Design review of a minibinder against actin-related protein 2/3 complex subunit 3

The target, from Carpediemonas membranifera: MVYHSAFNGVAPADIACGCGIFGPEHDITQEAIENFKANVLVKQFEMKGPGDTTMVYLTLFICKCLTELNMKKPADAKAAYNVLNVLAQQNFSAPGDAEFVLRGILSAPQDSTERDRWVNGFKKMRAEIATKLAPLVFDADGKLSKWWLMFAKYKFMGKSL

The starting binder, 84 residues long: SLKELLEIDFDEPVDSEFKEVIVKLSNGKTVVFKKKNKKKYEAVIEMEDLLDEKRFNQIESAFEKAFPNVDFDIAVAEYDEDVQ

The predicted pose of the binder on its target:
Amino acid sequence: MVYHSAFNGVAPADIACGCGIFGPEHDITQEAIENFKANVLVKQFEMKGPGDTTMVYLTLFICKCLTELNMKKPADAKAAYNVLNVLAQQNFSAPGDAEFVLRGILSAPQDSTERDRWVNGFKKMRAEIATKLAPLVFDADGKLSKWWLMFAKYKFMGKSL
Amino acid sequence: SLKELLEIDFDEPVDSEFKEVIVKLSNGKTVVFKKKNKKKYEAVIEMEDLLDEKRFNQIESAFEKAFPNVDFDIAVAEYDEDVQ
Repeated sequence: MVYHSAFNGVAPADIACGCGIFGPEHDITQEAIENFKANVLVKQFEMKGPGDTTMVYLTLFICKCLTELNMKKPADAKAAYNVLNVLAQQNFSAPGDAEFVLRGILSAPQDSTERDRWVNGFKKMRAEIATKLAPLVFDADGKLSKWWLMFAKYKFMGKSL
Repeated sequence: SLKELLEIDFDEPVDSEFKEVIVKLSNGKTVVFKKKNKKKYEAVIEMEDLLDEKRFNQIESAFEKAFPNVDFDIAVAEYDEDVQ
């Protein structure tokens, strides 16, 4: 069973490239984390609004996070956060770029201002995921969670950032 | 929480090695580990049967306790399409 965003029907603080840029009252980064294990198992995801488009990108970012954690094997949540925050700050491709992972699915920006709003908004949301996910990937014994890392093997929608 | 484990001798390089290892859960469901190569087994489980980290840890621990020198992997079944 897959989960669509609860925020498809909510007015986001901004919209860029067909994606809702949500503030803290609409916690889409928490939603993406909570829905990740169910949604990552689907090969096709029908996007039903600007919450879904954002959540789909964030799901791809969580995949990247888990792959990075599986490679680096940080010893605790602080080390995991440092790994994920470095990843969150990277200059990933954006709508309008030839290499953008969701090219042809998300709207291209109309101008550089829309592209910059998307880039800045998603960098912030990736940083939020780094903060929220880092403590979750450790089990009760304080070791890297085999439960979370089991899901690093899946390629959401056949795509990767 | 596991009801039964099959004992397997993994030190012998013979055709008589088990092709499958069955782990029976306390809820009456079974997890089937299928042999993928000489030293590795894999179970593919539906998400609704796995449910959470506690159940995952129980299954993993049962296999590890019974077969400490055998590599294994647990995977969750993928969807081919959105069924919503």

The site is a mostly helical patch where target L41, W147, M150 and F151 form a hydrophobic surface, bordered by Y154 and lysines K37, K43, K146 and K153. The binder meets it with two helices, a strand and a loop. All structures and changes in binding described here are computed, not measured. Each variant is built on and compared with the parent sequence, the best design at that point. Changed residues are always the binder's.

The first variant is E4→L + E78→D. Strand residue E4 has no steady target contact, while loop residue E78 rests on target Y154. This variant is predicted to bind more strongly than the start, and it becomes the parent sequence. L4 makes no steady contact, D78 grazes target K43, and the pose shifts to bring binder L50 against target L41 and M150. That packing may explain the gain, though neither change can be credited alone.

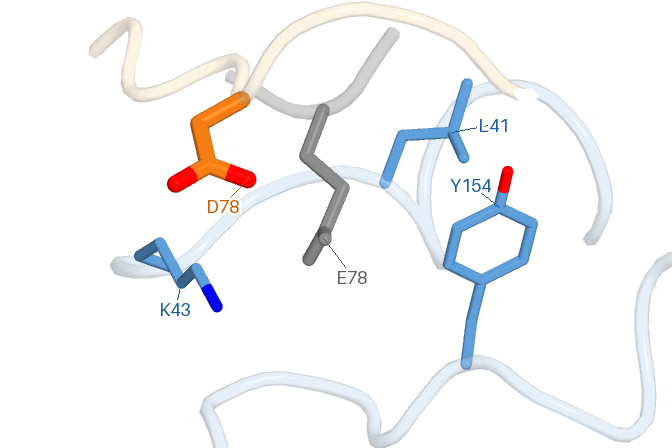
E78→D near target L41, K43 and Y154, with the old side chain gray, the new one orange and target residues blue. These views use one predicted model apiece and draw its polar contacts as dashes; only those that persist from model to model count as bonds in the text.

In L51→M + V83→I, L51 of the first helix lies against target K37, A38 and F151, and loop residue V83 brushes target V2 and H4. With these changes, engagement is expected to be impaired. M51 loses target A38, I83 only skims target Q44, and binder L50 leaves target L41. Branched leucine may fit here better than flexible methionine.

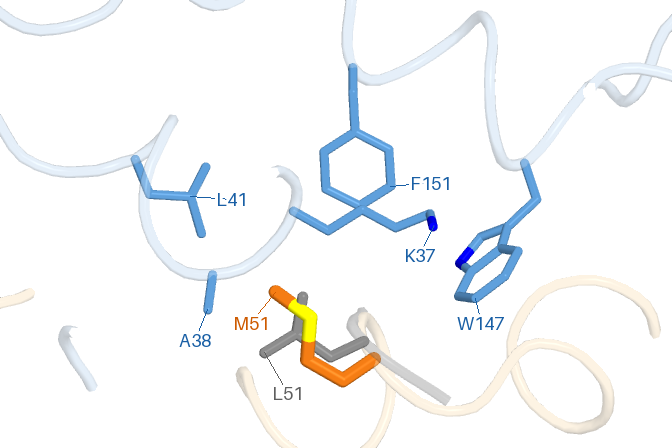
L51→M beside target K37, A38 and F151.

E46→D + D78→P alters a strand residue with no steady contact and the aspartate grazing target K43. With both in place, the modelled binder appears to underperform the parent sequence. The contacts are essentially unchanged and do not explain the loss.

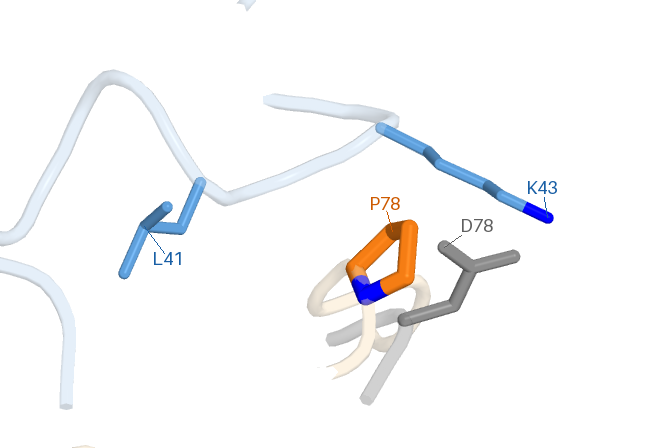
D78→P near target L41 and K43.

F56→K + E60→K changes the second helix, where F56 covers target K146, W147 and M150 and E60 forms a salt bridge with K146. This form is predicted to perform far worse than the parent sequence. No reliable pose emerges, plausibly because the pair removes an aromatic anchor and puts positive charges beside a target lysine.

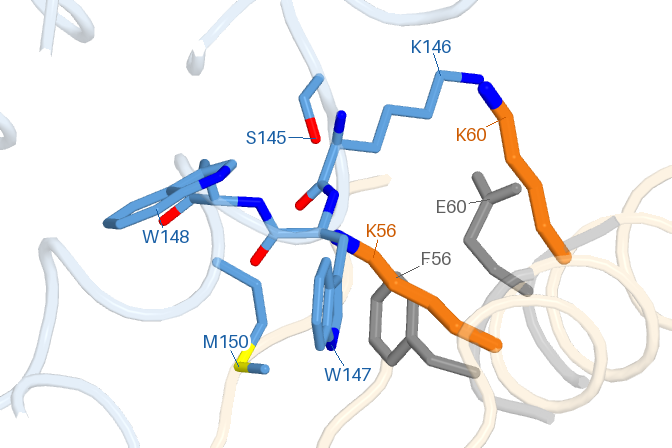
F56→K + E60→K laid onto the parent's pose, with target K146, W147 and M150.

F56→V + D80→N replaces the same phenylalanine and a loop aspartate that leans on target K43. The variant is expected to bind more weakly than the parent sequence. V56 keeps target W147 and M150 but loses K146, and N80 only brushes target V42 and K43. Valine may be too small to stand in for the ring, although the loop change could also contribute.

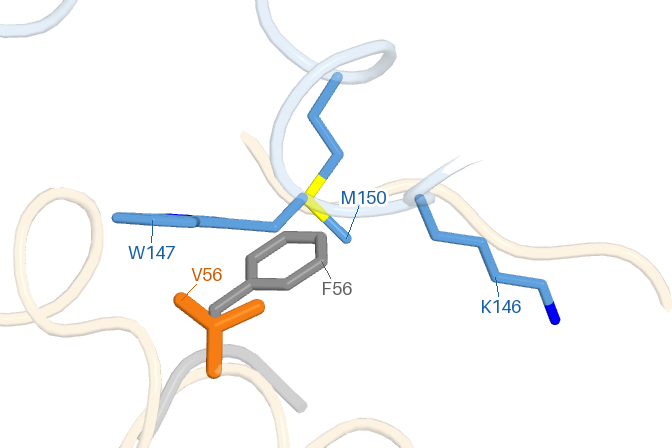
F56→V with target K146, W147 and M150.

In M47→E + D80→F, M47 of the first helix touches target M1 and L41, and D80 leans on target K43. If the binder takes on this pair, its predicted engagement is enhanced, and both changes are carried forward. E47 still touches L41 and hydrogen-bonds to the backbone of M1, while F80 has no steady contact. In the shifted pose, binder D82 forms a salt bridge with target K43 and binder V76 meets target Y154. The new polar pairings may account for the gain.

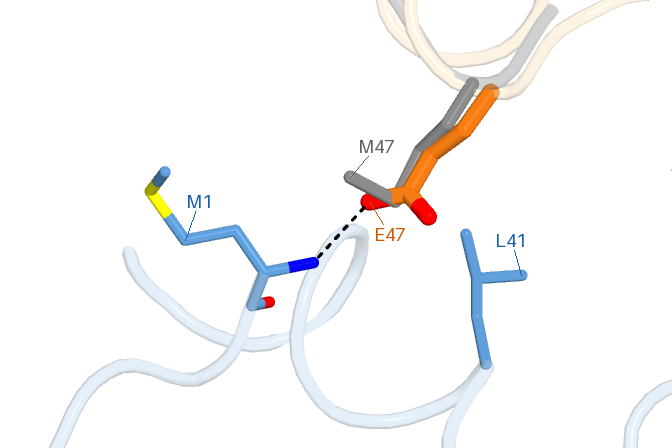
M47→E beside target M1 and L41.

E53→M + Y79→D replaces a second-helix glutamate lying on target W147 and a loop tyrosine lying on target K153 and Y154. With these in place, the binder is predicted to fall far short of the parent sequence. It cannot be placed with confidence. Losing the tyrosine's broad ring is one possible cause, but the two changes cannot be separated.

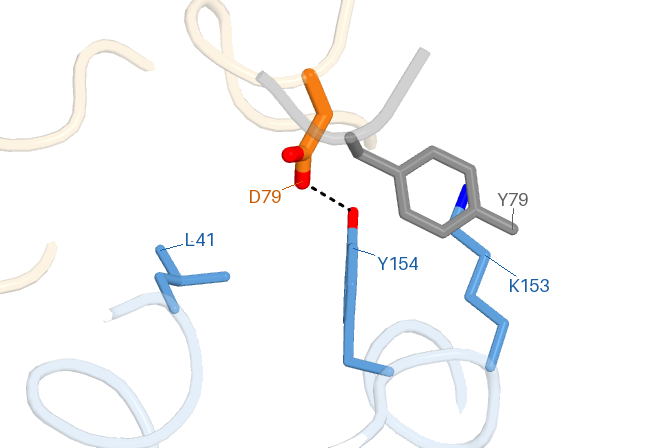
Y79→D with target L41, K153 and Y154.

Y79→F removes only the hydroxyl from that tyrosine beside target K153 and Y154. In the prediction, this form performs far worse than the parent sequence. F79 sits against target L41 instead. The hydroxyl may help position the loop, though no specific hydrogen bond accounts for this.

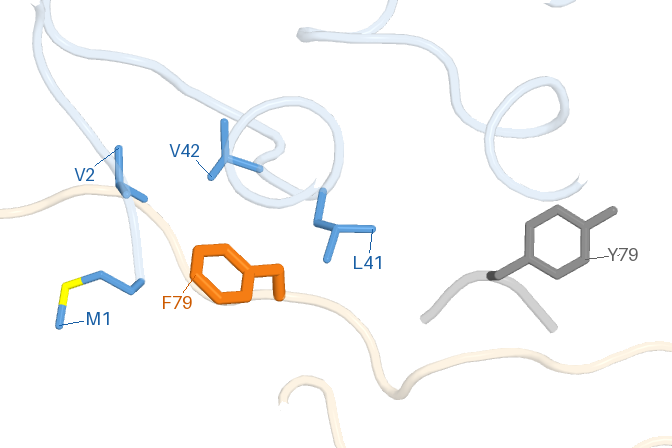
Y79→F with the old binder laid onto the new pose, near target M1, V2, L41 and V42.

L50→F enlarges a first-helix leucine that nestles among target L41, M150, F151 and Y154 and makes a backbone hydrogen bond to W147. The variant is predicted to bind far more weakly than the parent sequence. No dependable pose is found, suggesting that this hollow cannot take a bulkier, rigid ring.

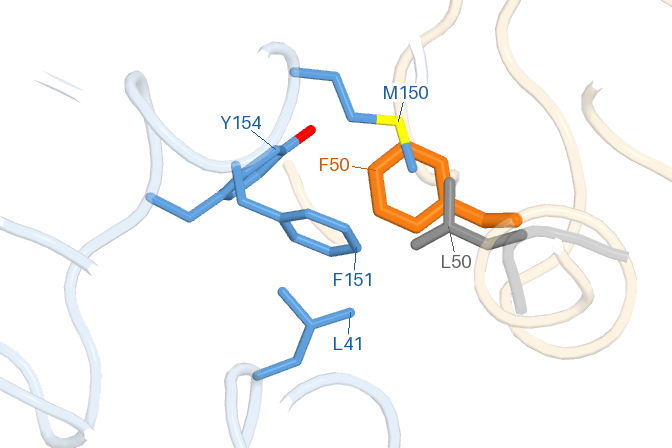
L50→F among target L41, M150, F151 and Y154.

In I74→A + D82→N, strand residue I74 has a backbone hydrogen bond to target K153, and loop residue D82 pairs with target K43. Engagement is expected to be preserved at about the same level, and the parent sequence stays. Neither new residue holds a steady contact, but the pose shifts and binder F56 and E60 settle against target K146. Such gains may offset the losses.

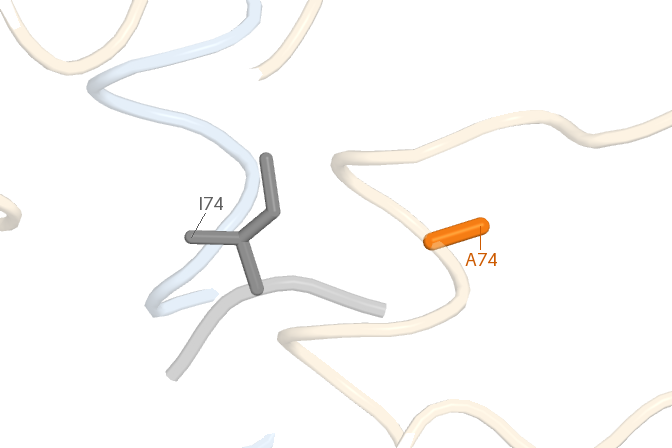
I74→A with the old binder laid onto the new pose and no target residue close enough to draw.

E53→Y changes the glutamate resting on target W147. With tyrosine in place, the modelled binder appears to underperform the parent sequence by a wide margin. Its placement becomes uncertain, perhaps because the ring crowds the tryptophan or because a negative charge is lost near a lysine-rich site.

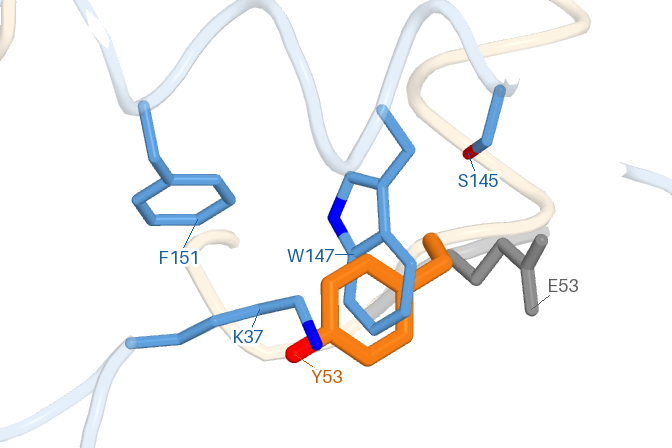
E53→Y laid onto the parent's pose, with target K37, S145, W147 and F151.

E64→F replaces a second-helix glutamate that forms a salt bridge with target K146. This form is expected to perform far worse than the parent sequence. F64 finds no steady partner, and the bridge from binder D82 to target K43 also disappears. Charge pairing probably helps hold this pose, and phenylalanine cannot supply it.

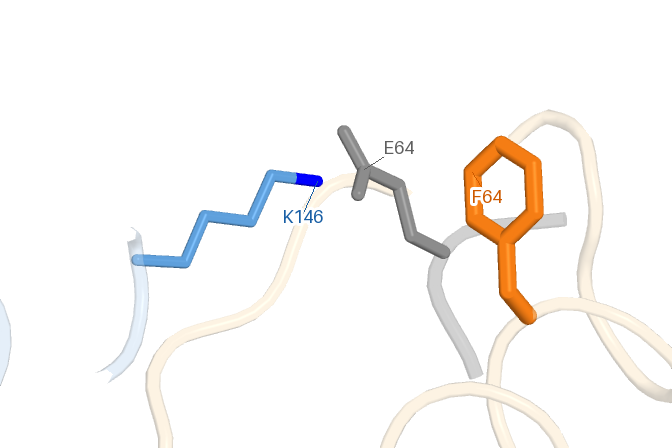
E64→F near target K146.

In E53→P + F56→Y, both old residues touch target W147, and F56 also touches M150. The variant is predicted to show weaker binding than the parent sequence. The new residues keep those partners, but binder E47, L50 and L51 lose contact with the target's M1 backbone, F151 and A38, respectively. Proline's constrained backbone or the added hydroxyl may unseat the neighboring helix.

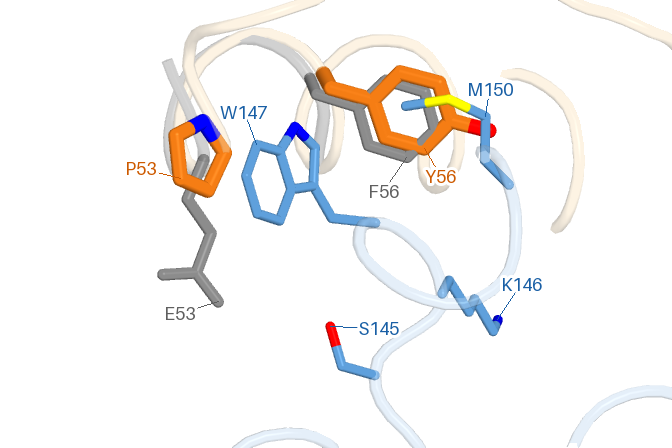
E53→P + F56→Y beside target K146, W147 and M150.

F56→E + D78→W replaces the ring on target W147 and M150 and the aspartate grazing target K43. If the binder takes on both, its modelled engagement is severely impaired. E56 stays on W147 and forms a salt bridge with target K37, while W78 has no steady contact. The pose shifts, and binder L50 leaves target L41 and F151. The new bridge seems a poor exchange for hydrophobic packing.

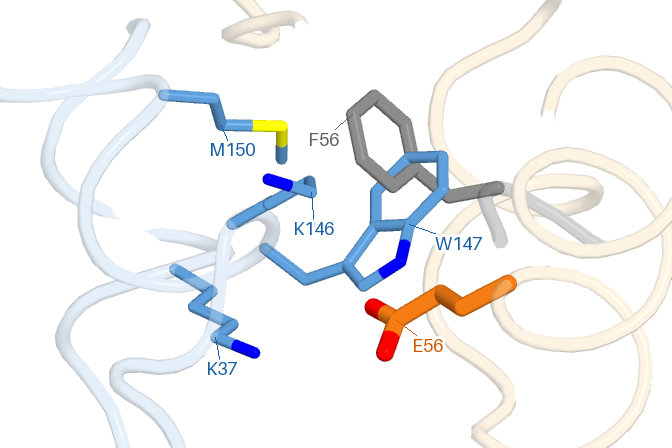
F56→E with target K37, K146, W147 and M150.

L50→E + L51→A changes adjacent leucines that together cover target K37, A38, L41, M150, F151 and Y154. With this pair in place, the binder is predicted to trail far behind the parent sequence. No convincing pose remains, probably because a carboxylate and a methyl group make poor cover for a hydrophobic surface.

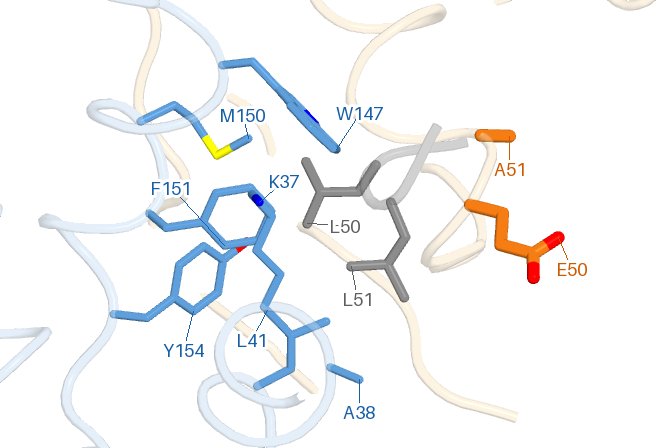
L50→E + L51→A laid onto the parent's pose, with target A38, L41, M150 and F151.

E7→I alters a first-strand residue with no steady target contact. This form is computed to perform far better than the parent sequence and replaces it. I7 has no steady contact either, but the pose shifts. Binder L4 reaches target L41, binder F56 and E60 meet target K146, and binder L50 gives up target L41 and F151. The effect seems indirect: isoleucine favors strands and may stabilize this one, but the contacts alone do not explain so large a gain.

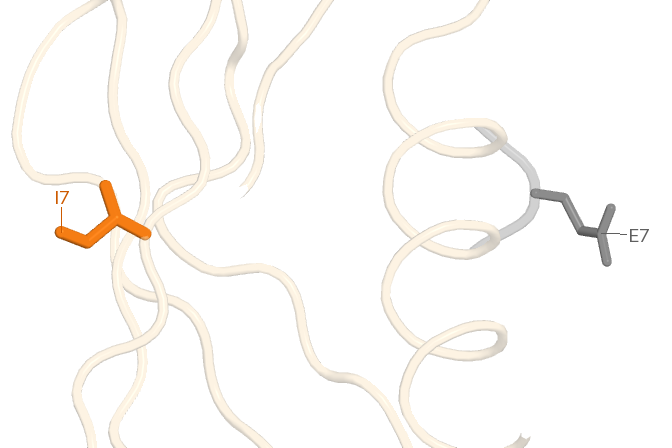
E7→I with the old binder laid onto the new pose and no target residue close enough to draw.

In L51→Q + E60→Y, L51 lies on target K37, A38 and L41, while E60 touches target K146 close to the like charge of target D139. The variant is expected to bind more weakly than the parent sequence. Q51 hydrogen-bonds to the backbone of K37, Y60 stays on K146, and binder D73 gains a salt bridge to that lysine. Losing the leucine's packing may outweigh these gains and any relief of repulsion.

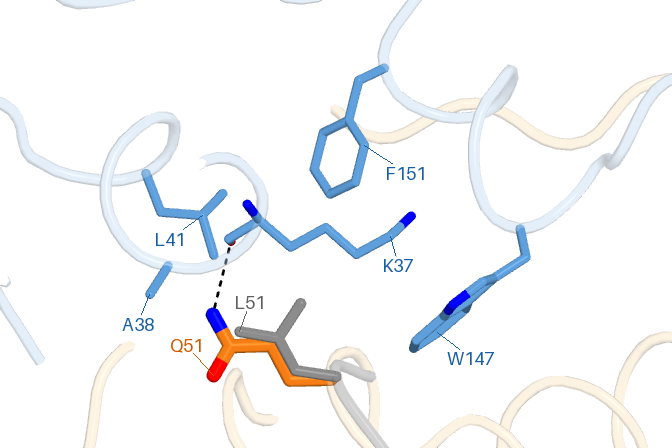
L51→Q beside target K37, A38 and L41.

The best design carries E4→L + E7→I + M47→E + E78→D + D80→F and is predicted to bind far better than the start, with a confidently modelled interface.

Its sequence: SLKLLLIIDFDEPVDSEFKEVIVKLSNGKTVVFKKKNKKKYEAVIEEEDLLDEKRFNQIESAFEKAFPNVDFDIAVADYFEDVQ

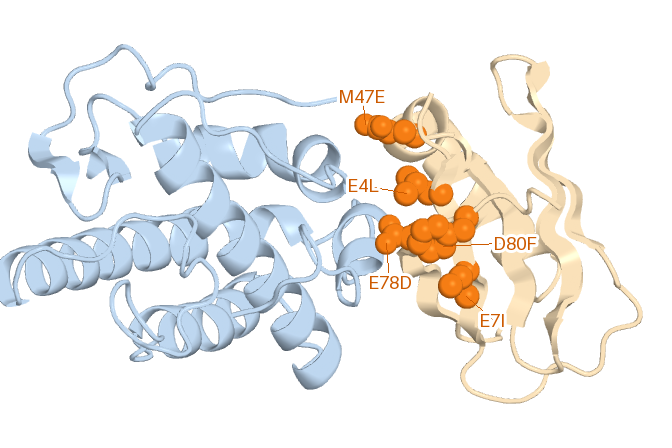
The whole final complex, with the target pale blue, the binder pale orange and side chains that differ from the start as orange spheres.

The predictions favor closely fitted hydrophobic cover at the center of this site. In the final complex, binder L51 lies on target K37, A38 and L41, binder L50 on target M150, and binder F56 across target K146, W147 and M150. Every variant that changes one of these three fares worse, though only L50→F is tested alone. Strand residues extend the cover, with binder L4 on target L41 and binder V76 on target M150, F151 and Y154. Isoleucine is strongly favored over glutamate at binder position 7, despite having no steady target contact.

Around the rim, the predictions favor acidic side chains. Binder E47 hydrogen-bonds to the target's M1 backbone, binder D78 pairs with target K43 and Y154, and binder E53 rests on target W147. Binder E64 and Y79 are worth keeping because single changes there are very costly in an earlier pose, although neither is among the final contacts. The predictions argue against an aromatic ring at position 50, 53 or 64, against charged residues in the hydrophobic center, and against lysines facing target K146.